# Mutating a minibinder against a Zooshikella cupin protein

The target is a cupin domain-containing protein from Zooshikella.

Target sequence: MLQKYQQANSGCEGTYYRLVDYVDNIPFKSSFFVVKPGFISRQDQHAAKEIWMVKQGEGLLEYDGQLVPLKAGDTYYFSSNMTHQVRNTGTVDIEIFSTWWD

Starting minibinder: NEELDKKFLEYLLLLFKKIFGGKKNPSEEELFGFFSVVGEIIAIIYKDKEKIKEKLSEFMDKVLKEMVPDMPNQEKDALQSSVLEKVLKKLDQ

Folding the sequences together gives this model.
Amino acid sequence: MLQKYQQANSGCEGTYYRLVDYVDNIPFKSSFFVVKPGFISRQDQHAAKEIWMVKQGEGLLEYDGQLVPLKAGDTYYFSSNMTHQVRNTGTVDIEIFSTWWD
Amino acid sequence: NEELDKKFLEYLLLLFKKIFGGKKNPSEEELFGFFSVVGEIIAIIYKDKEKIKEKLSEFMDKVLKEMVPDMPNQEKDALQSSVLEKVLKKLDQ
Repeated sequence: MLQKYQQANSGCEGTYYRLVDYVDNIPFKSSFFVVKPGFISRQDQHAAKEIWMVKQGEGLLEYDGQLVPLKAGDTYYFSSNMTHQVRNTGTVDIEIFSTWWD
Repeated sequence: NEELDKKFLEYLLLLFKKIFGGKKNPSEEELFGFFSVVGEIIAIIYKDKEKIKEKLSEFMDKVLKEMVPDMPNQEKDALQSSVLEKVLKKLDQ
């Protein structure tokens, strides 16, 4: 079942996916989240590695302390404890698929 | 749409390599888990059941061919059927 959440101080919402009935061989989690125009995602930093795939939108990505342009079709890998955050500088929702694992 | 599909495949291949490390073939249980998540994502992208079936089969075939080329076709088909059944059952809930 998909779960919705909303991050504080943002027009961001997301859905968590949990693999039902798989064994605990390689635990990983996945989400789909949206950042509305003019809003910013929560700044995250954690031990888990994470990959983003940008389904839609454009913005400015904080990639471990550096600001880089982000656009649809991009994929970003965040190594352990790499800071990441995205600001929607466009006029349409940013839509991102995220997967993370320890 | 076609460009997005190409980028999505690149994402799936990168994700596969990062999660599994590339030093051994993942078990059937690990592959089932991985592709079950992929199926959920495909369901979000395409929404239509017939399109989801088509795309899930297409992406699974491409990823398995690239990352697990020695998998017998019968095992690949069984895995694809199992993943599809699980994804479609969730859509009906």

All structures and effects described here are model predictions, untested by experiment.

## Helix 1 and the edges of the interface

What does K18F/E30I do, with a hydrophobic residue replacing a charge in each of the binder's first two helices? It is predicted to impair binding greatly relative to the starting design, which serves as the baseline. Binder Lys18 lies against target Ile51, Tyr77 and Trp101, while Glu30 grazes target Asn25. Phenylalanine might seem suited to those aromatic neighbours, but the variant cannot be placed reliably on the target, and this pair alone does not show which mutation is responsible.

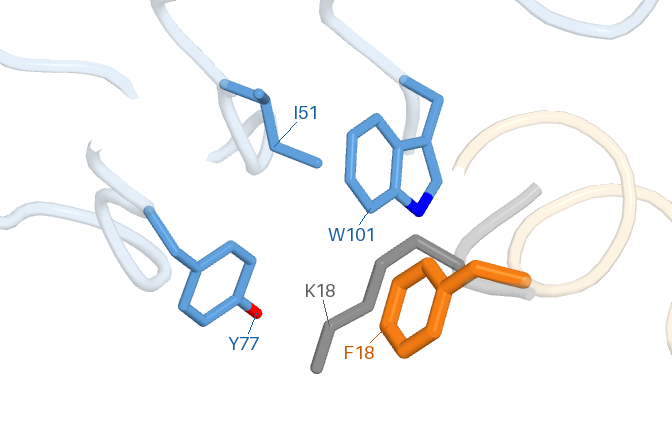
K18F is shown with the old side chain in gray, the new one in orange, and target Ile51, Tyr77 and Trp101 in blue. In every panel, a dashed line is a polar contact in that particular model; the text goes by what most predictions agree on, which may be fewer bonds.

How does L4M, near the start of helix 1, fare? Predicted affinity is much lower. Binder Leu4 only brushes target Met53, and methionine keeps the hydrophobic character in a longer, unbranched chain. The variant has no dependable bound arrangement, and so light an original contact does not explain the size of the loss.

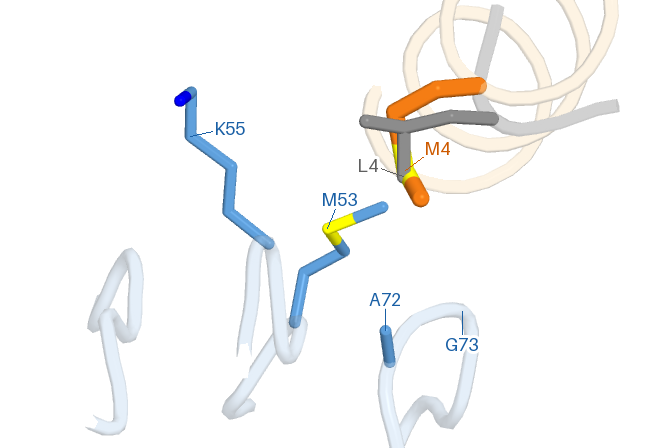
L4M is shown with target Met53, Lys55, Ala72 and Gly73.

Does K86R, in helix 4, make a difference? It is disfavored by the calculation. Binder Lys86 just reaches target Asp21. Arginine keeps the positive charge and could in principle pair with that carboxylate, but the variant's placement is too uncertain to support such a contact.

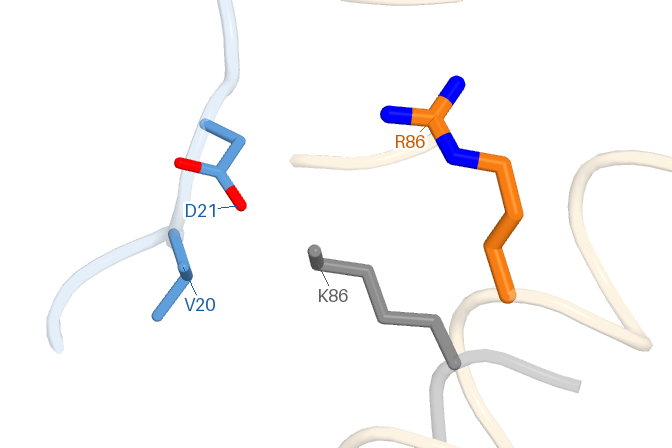
K86R, overlaid on the baseline pose, is shown beside target Val20 and Asp21.

What happens with K18T alone, in helix 1? The variant is predicted to bind far more weakly, and its position on the target is unresolved. Lysine's long hydrocarbon stem can lie along target Ile51, Tyr77 and Trp101. Threonine is short, branched and less suited to a helix, so this baseline may depend on either the reach or the helical preference of lysine.

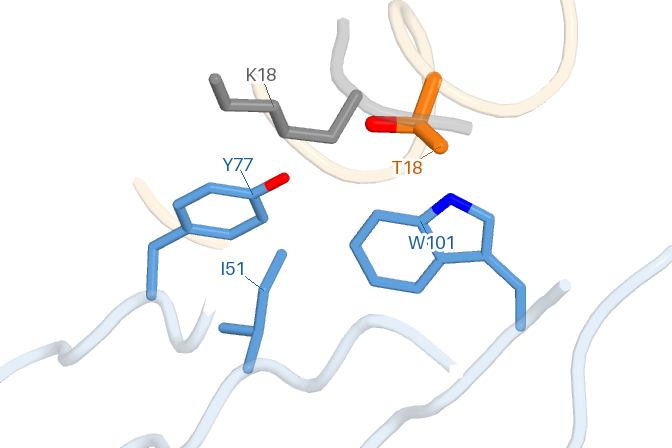
K18T is shown with target Ile51, Tyr77 and Trp101.

And E30I alone, in helix 2? The predicted effect is strongly negative. Binder Glu30 makes only a glancing contact with Asn25 in a target loop, and the variant yields no trustworthy complex. Isoleucine may be a poor match for this polar edge. The mutation is damaging by itself, so the earlier K18F/E30I result cannot be pinned on phenylalanine.

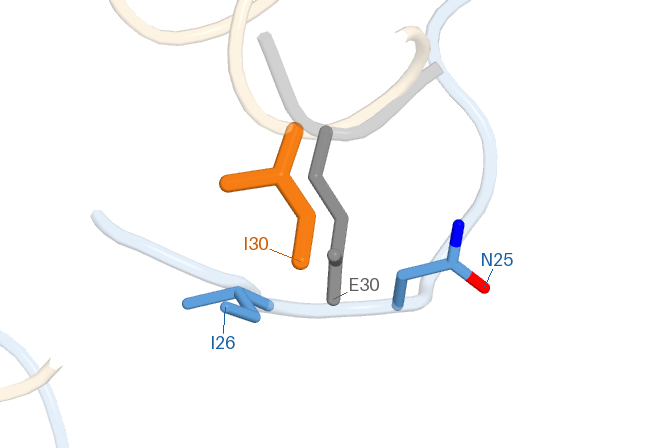
E30I, overlaid on the baseline pose, is shown near target Asn25 and Ile26.

What if the same two positions become K18Y/E30N? This is predicted to impair binding. Tyrosine offers a ring to target Ile51, Tyr77 and Trp101, and asparagine keeps a polar group near target Asn25, but both remove a charge. No reliable new contacts emerge, and the two effects cannot be separated.

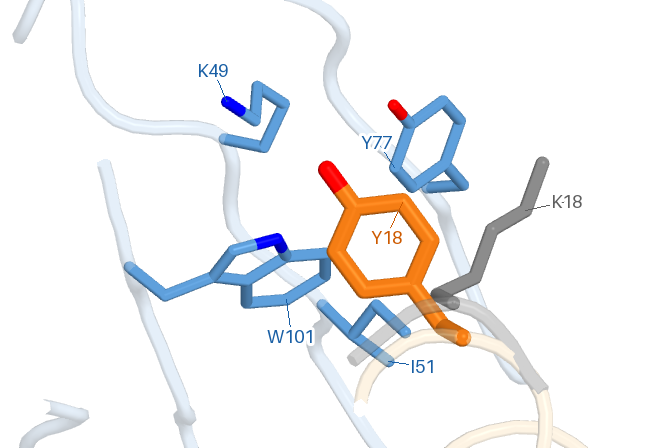
K18Y, overlaid on the baseline pose, is shown with target Lys49, Ile51, Tyr77 and Trp101.

What does S27L do in the loop before helix 2? Predicted affinity is lower. Binder Ser27 has no persistent contact with the target, and the variant's binding mode is uncertain. Serine often caps the start of a helix, which leucine's side chain cannot do, so the cost may lie in the binder's own structure.

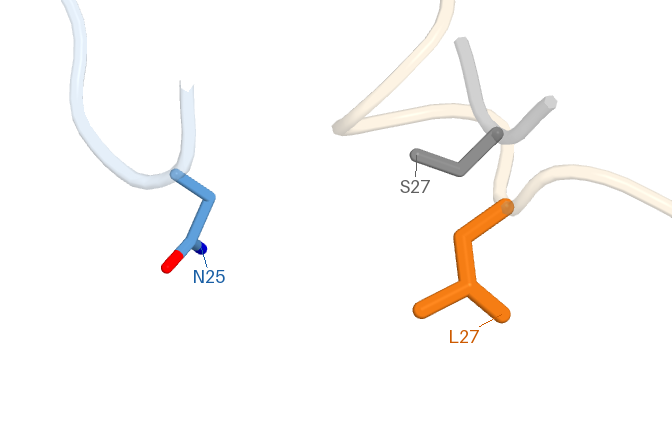
S27L is shown with target Asn25.

How does helix 1 respond to Y11E/K18R? The calculation strongly disfavors the pair and settles on no clear complex. Binder Tyr11 rests on target Ile51 and Met53 and hydrogen-bonds to Thr99. Glutamate would replace that ring with a charge beside a hydrophobic patch. This is a plausible cause, although Arg18 may also fit poorly against target Tyr77 and Trp101.

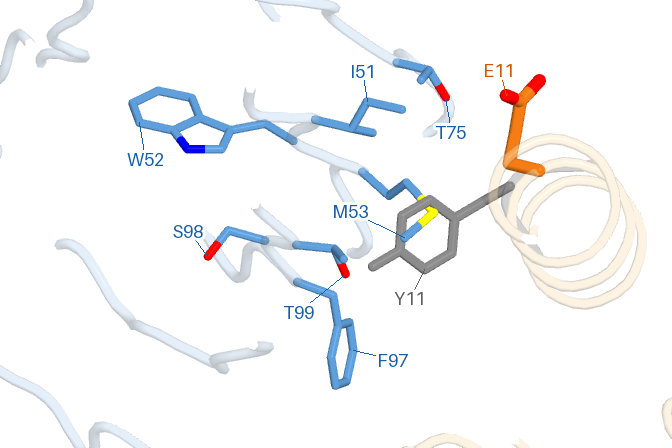
Y11E is shown among target residues including Ile51, Met53, Thr75 and Thr99.

What about K7R/K18R, which preserves both charges in helix 1? The variant is predicted to bind much more weakly. Binder Lys7 sits against target Gly73, and Lys18 against target Ile51, Tyr77 and Trp101. Neither arginine can be located with confidence. Their broader tips may matter at one or both sites, since keeping the charge is not enough.

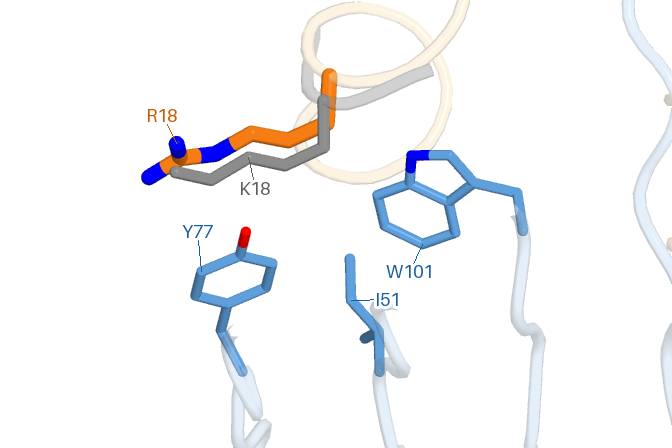
K18R, overlaid on the baseline pose, is shown with target Ile51, Tyr77 and Trp101.

## Helices 1 and 2 across the target's strands

What follows from K7A/I44F, which shrinks a side chain in helix 1 and enlarges one in helix 2? The predicted effect is large and negative. Alanine probably gives up the reach to target Gly73, while phenylalanine could crowd target Tyr17 and Phe97, which binder Ile44 contacts. Without a reliable complex or either single mutation, both explanations remain open.

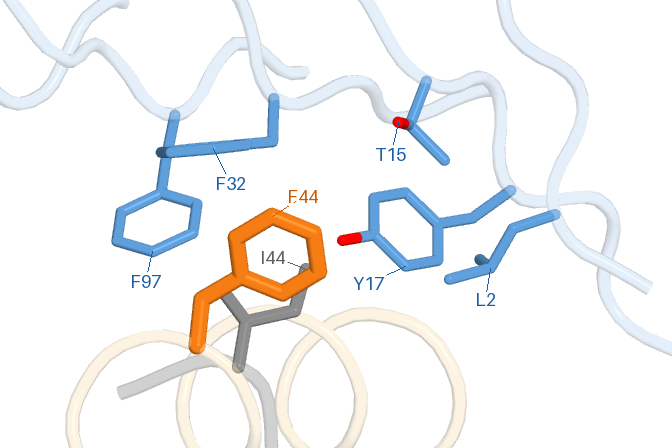
I44F, overlaid on the baseline pose, is shown with target residues including Tyr17, Phe32 and Phe97.

How does L4M/I42A fare, pairing the helix 1 methionine with a smaller residue in helix 2? It is predicted to bind far more tightly and becomes the baseline. Binder Met4 now lies against target Ala72, whereas Leu4 only brushed Met53. Elsewhere, binder Lys86 gains contact with target Tyr22, and binder Lys90 with target Met1.

Neither isoleucine nor alanine at position 42 touches the target consistently. Yet L4M alone is strongly disfavored, so I42A makes the difference when Met4 is present, perhaps by letting the binder's helices settle differently. Whether I42A would suffice alone is unknown.

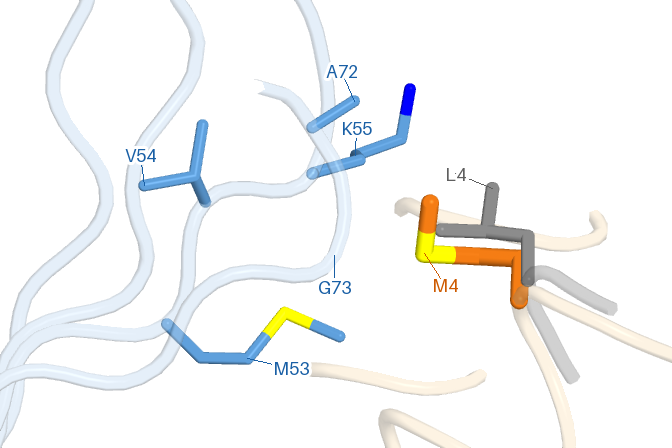
L4M is shown with target Met53, Val54, Lys55, Ala72 and Gly73.

What does E29A/F34M, in helix 2, do to this baseline? It is predicted to impair binding severely. Binder Glu29 contacts and hydrogen-bonds to target Asn25, and binder Phe34 meets target Phe28. The mutations remove both the hydrogen-bonding group and the aromatic ring, and the variant has no well-defined placement. Either loss could be responsible.

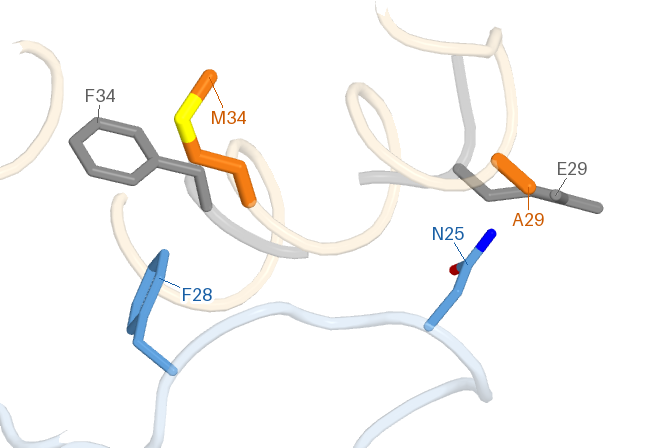
E29A/F34M is shown with target Asn25 and Phe28.

What comes of I41Q, which puts a polar side chain into helix 2? Predicted affinity is much higher, and the mutation joins L4M/I42A in the baseline. Binder Gln41 leans on target Phe97, as isoleucine did. Binder Phe8 now also reaches Phe97, and Tyr11 gains target Thr75 while losing its hydrogen bond to Thr99. Binder Glu29 loses its packing against target Asn25, and binder Lys47 comes near the like-charged target Lys55.

Glutamine's flexible, unbranched stem may allow the helices to seat better while still covering the ring. The mixed gains and losses do not fully explain so large an effect.

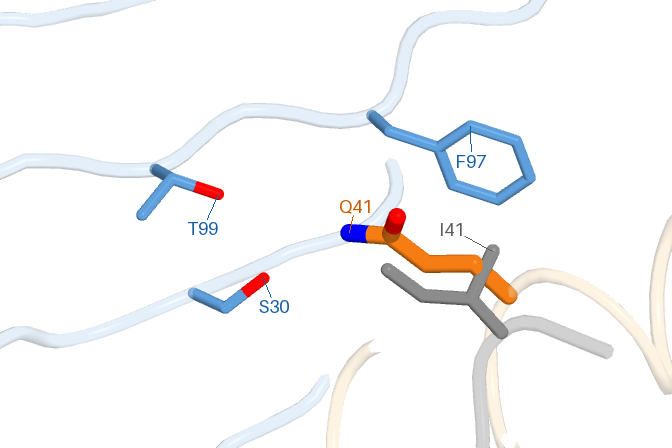
I41Q is shown with target Ser30, Phe97 and Thr99.

## Helix 4 and the target's N-terminus

Does L91A, near the binder's C-terminus, matter? Predicted affinity is about the same, so the baseline stays. Alanine loses the faint contact of binder Leu91 with target Met1, and binder Lys90 also leaves Met1. This suggests that the target's first residue contributes little.

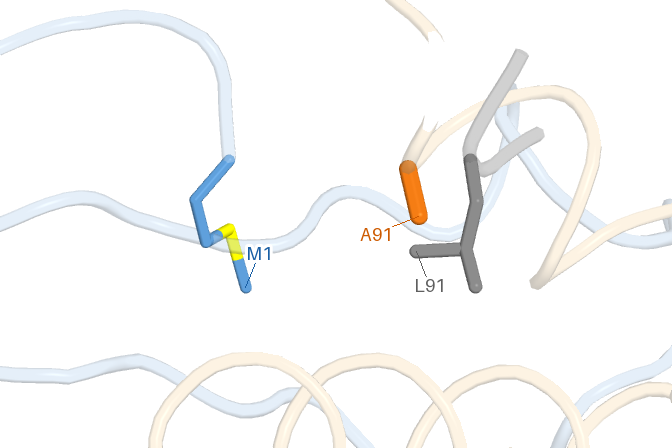
L91A is shown with target Met1.

What about the neighbouring K90Q? The predicted effect is neutral, and the mutation is not kept. Binder Lys90 lies against target Met1 and Tyr22, whereas the shorter, uncharged glutamine only skims Tyr22. Neither the charge nor the full reach seems necessary at this edge.

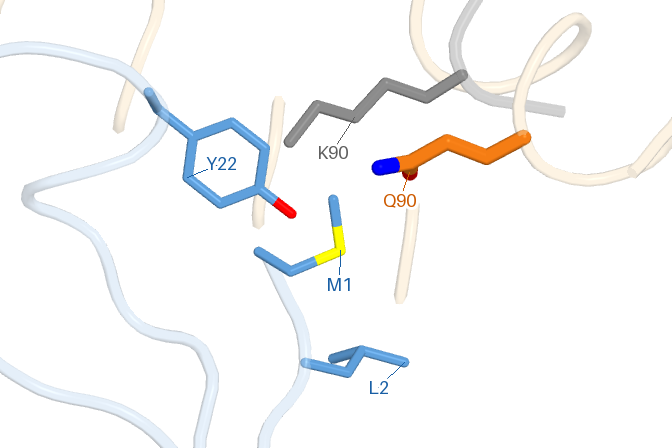
K90Q is shown with target Met1, Leu2 and Tyr22.

## Around target Phe28 and Trp101

How does F8W/V37Y fare, with larger side chains in helices 1 and 2? The calculation has no clear preference, and the baseline is retained. Binder Val37 contacts target Leu19 and Phe28. Tyrosine keeps these, adds Tyr17, Ser30 and Thr99, and hydrogen-bonds to Thr99. Binder Trp8 keeps target Met53 but loses Phe97.

Elsewhere, binder Met4 moves from target Lys55, its partner in the current baseline, to Ala72 and Gly73, and binder Phe32 gains target Tyr22. Binder Lys47 and Lys90 move away from target Lys55 and Met1, respectively. Gains and losses may cancel, but neither mutation is tested alone.

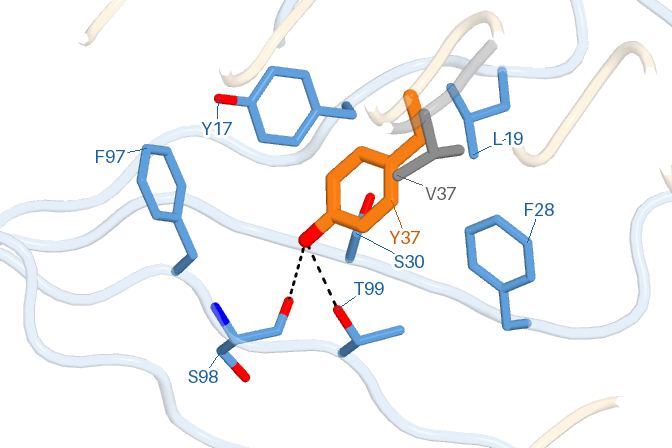
V37Y is shown with target residues including Tyr17, Leu19, Phe28, Ser30 and Thr99.

What does G33A/K86L do in helices 2 and 4? Predicted binding is essentially unchanged, and the pair is not carried forward. Binder Gly33 lightly touches target Val23, Ile26 and Phe28, while alanine's methyl group sits against Phe28. Binder Leu86 contacts target Tyr22 as lysine did, suggesting that hydrocarbon alone can supply this contact.

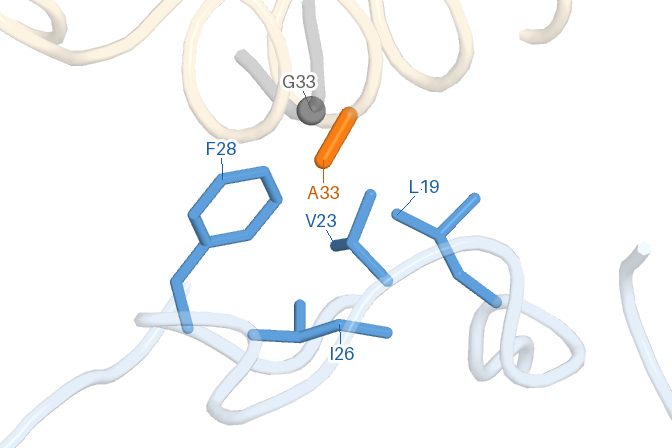
G33A is shown with target Leu19, Val23, Ile26 and Phe28.

How does this baseline respond to K18S in helix 1? The variant is predicted to bind about as tightly, and Lys18 is retained. Serine keeps contact with target Trp101 but loses Ile51 and Tyr77, and binder Lys90 loses target Met1. The contrast with K18T may mean that the remodelled interface depends less on Lys18, or that unbranched serine is easier to accommodate. Both the residue and the baseline differ, so the comparison cannot decide.

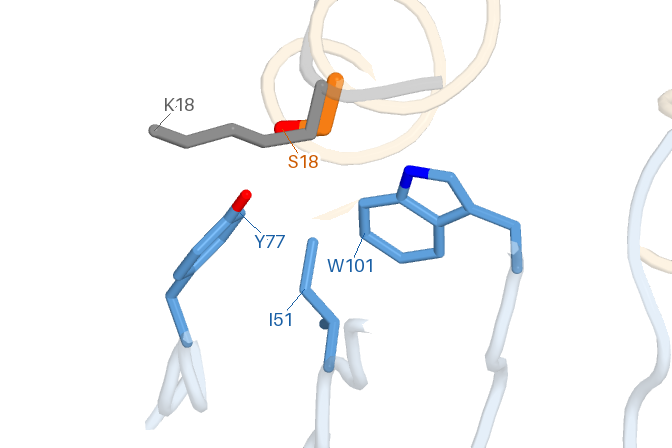
K18S is shown with target Ile51, Tyr77 and Trp101.

## The whole interface

The best design overall carries L4M/I41Q/I42A. It has a confidently modelled interface and is predicted to bind far more tightly than the starting design.

Final sequence: NEEMDKKFLEYLLLLFKKIFGGKKNPSEEELFGFFSVVGEQAAIIYKDKEKIKEKLSEFMDKVLKEMVPDMPNQEKDALQSSVLEKVLKKLDQ

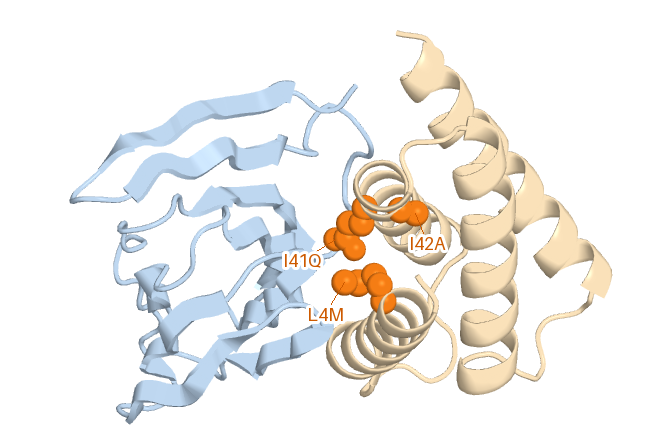
The final complex is shown with the target in pale blue, the binder in pale orange, and the side chains that differ from the start as orange spheres.

The predictions favor a binder that covers the target's hydrophobic strands with two helices. On helix 1, aromatic Phe8 and Tyr11 together cover target Ile51, Met53, Thr75 and Phe97. Aliphatic Leu14, Leu15 and Ile19, along with Lys18, extend this surface over target Phe28, Tyr77, Thr99 and Trp101. On helix 2, hydrophobic Phe34 and Val37 meet target Phe28, while Ile44 and Ile45 meet target Phe97. Most of these assignments rest on modelled contacts rather than single mutations.

The calculation prefers glutamine to isoleucine at binder position 41, and a small alanine at 42 when methionine occupies position 4. It tolerates trimming positions 90 and 91, and shows no net gain from the variants with added bulk at 8, 33 and 37.

The predictions argue against hydrophobic replacements for binder Ser27 and Glu30, and against L4M, K18T or K86R alone in the starting design. They also suggest caution in changing Lys7, Tyr11, Glu29, Phe34 or Ile44, although the evidence for these comes only from paired mutations.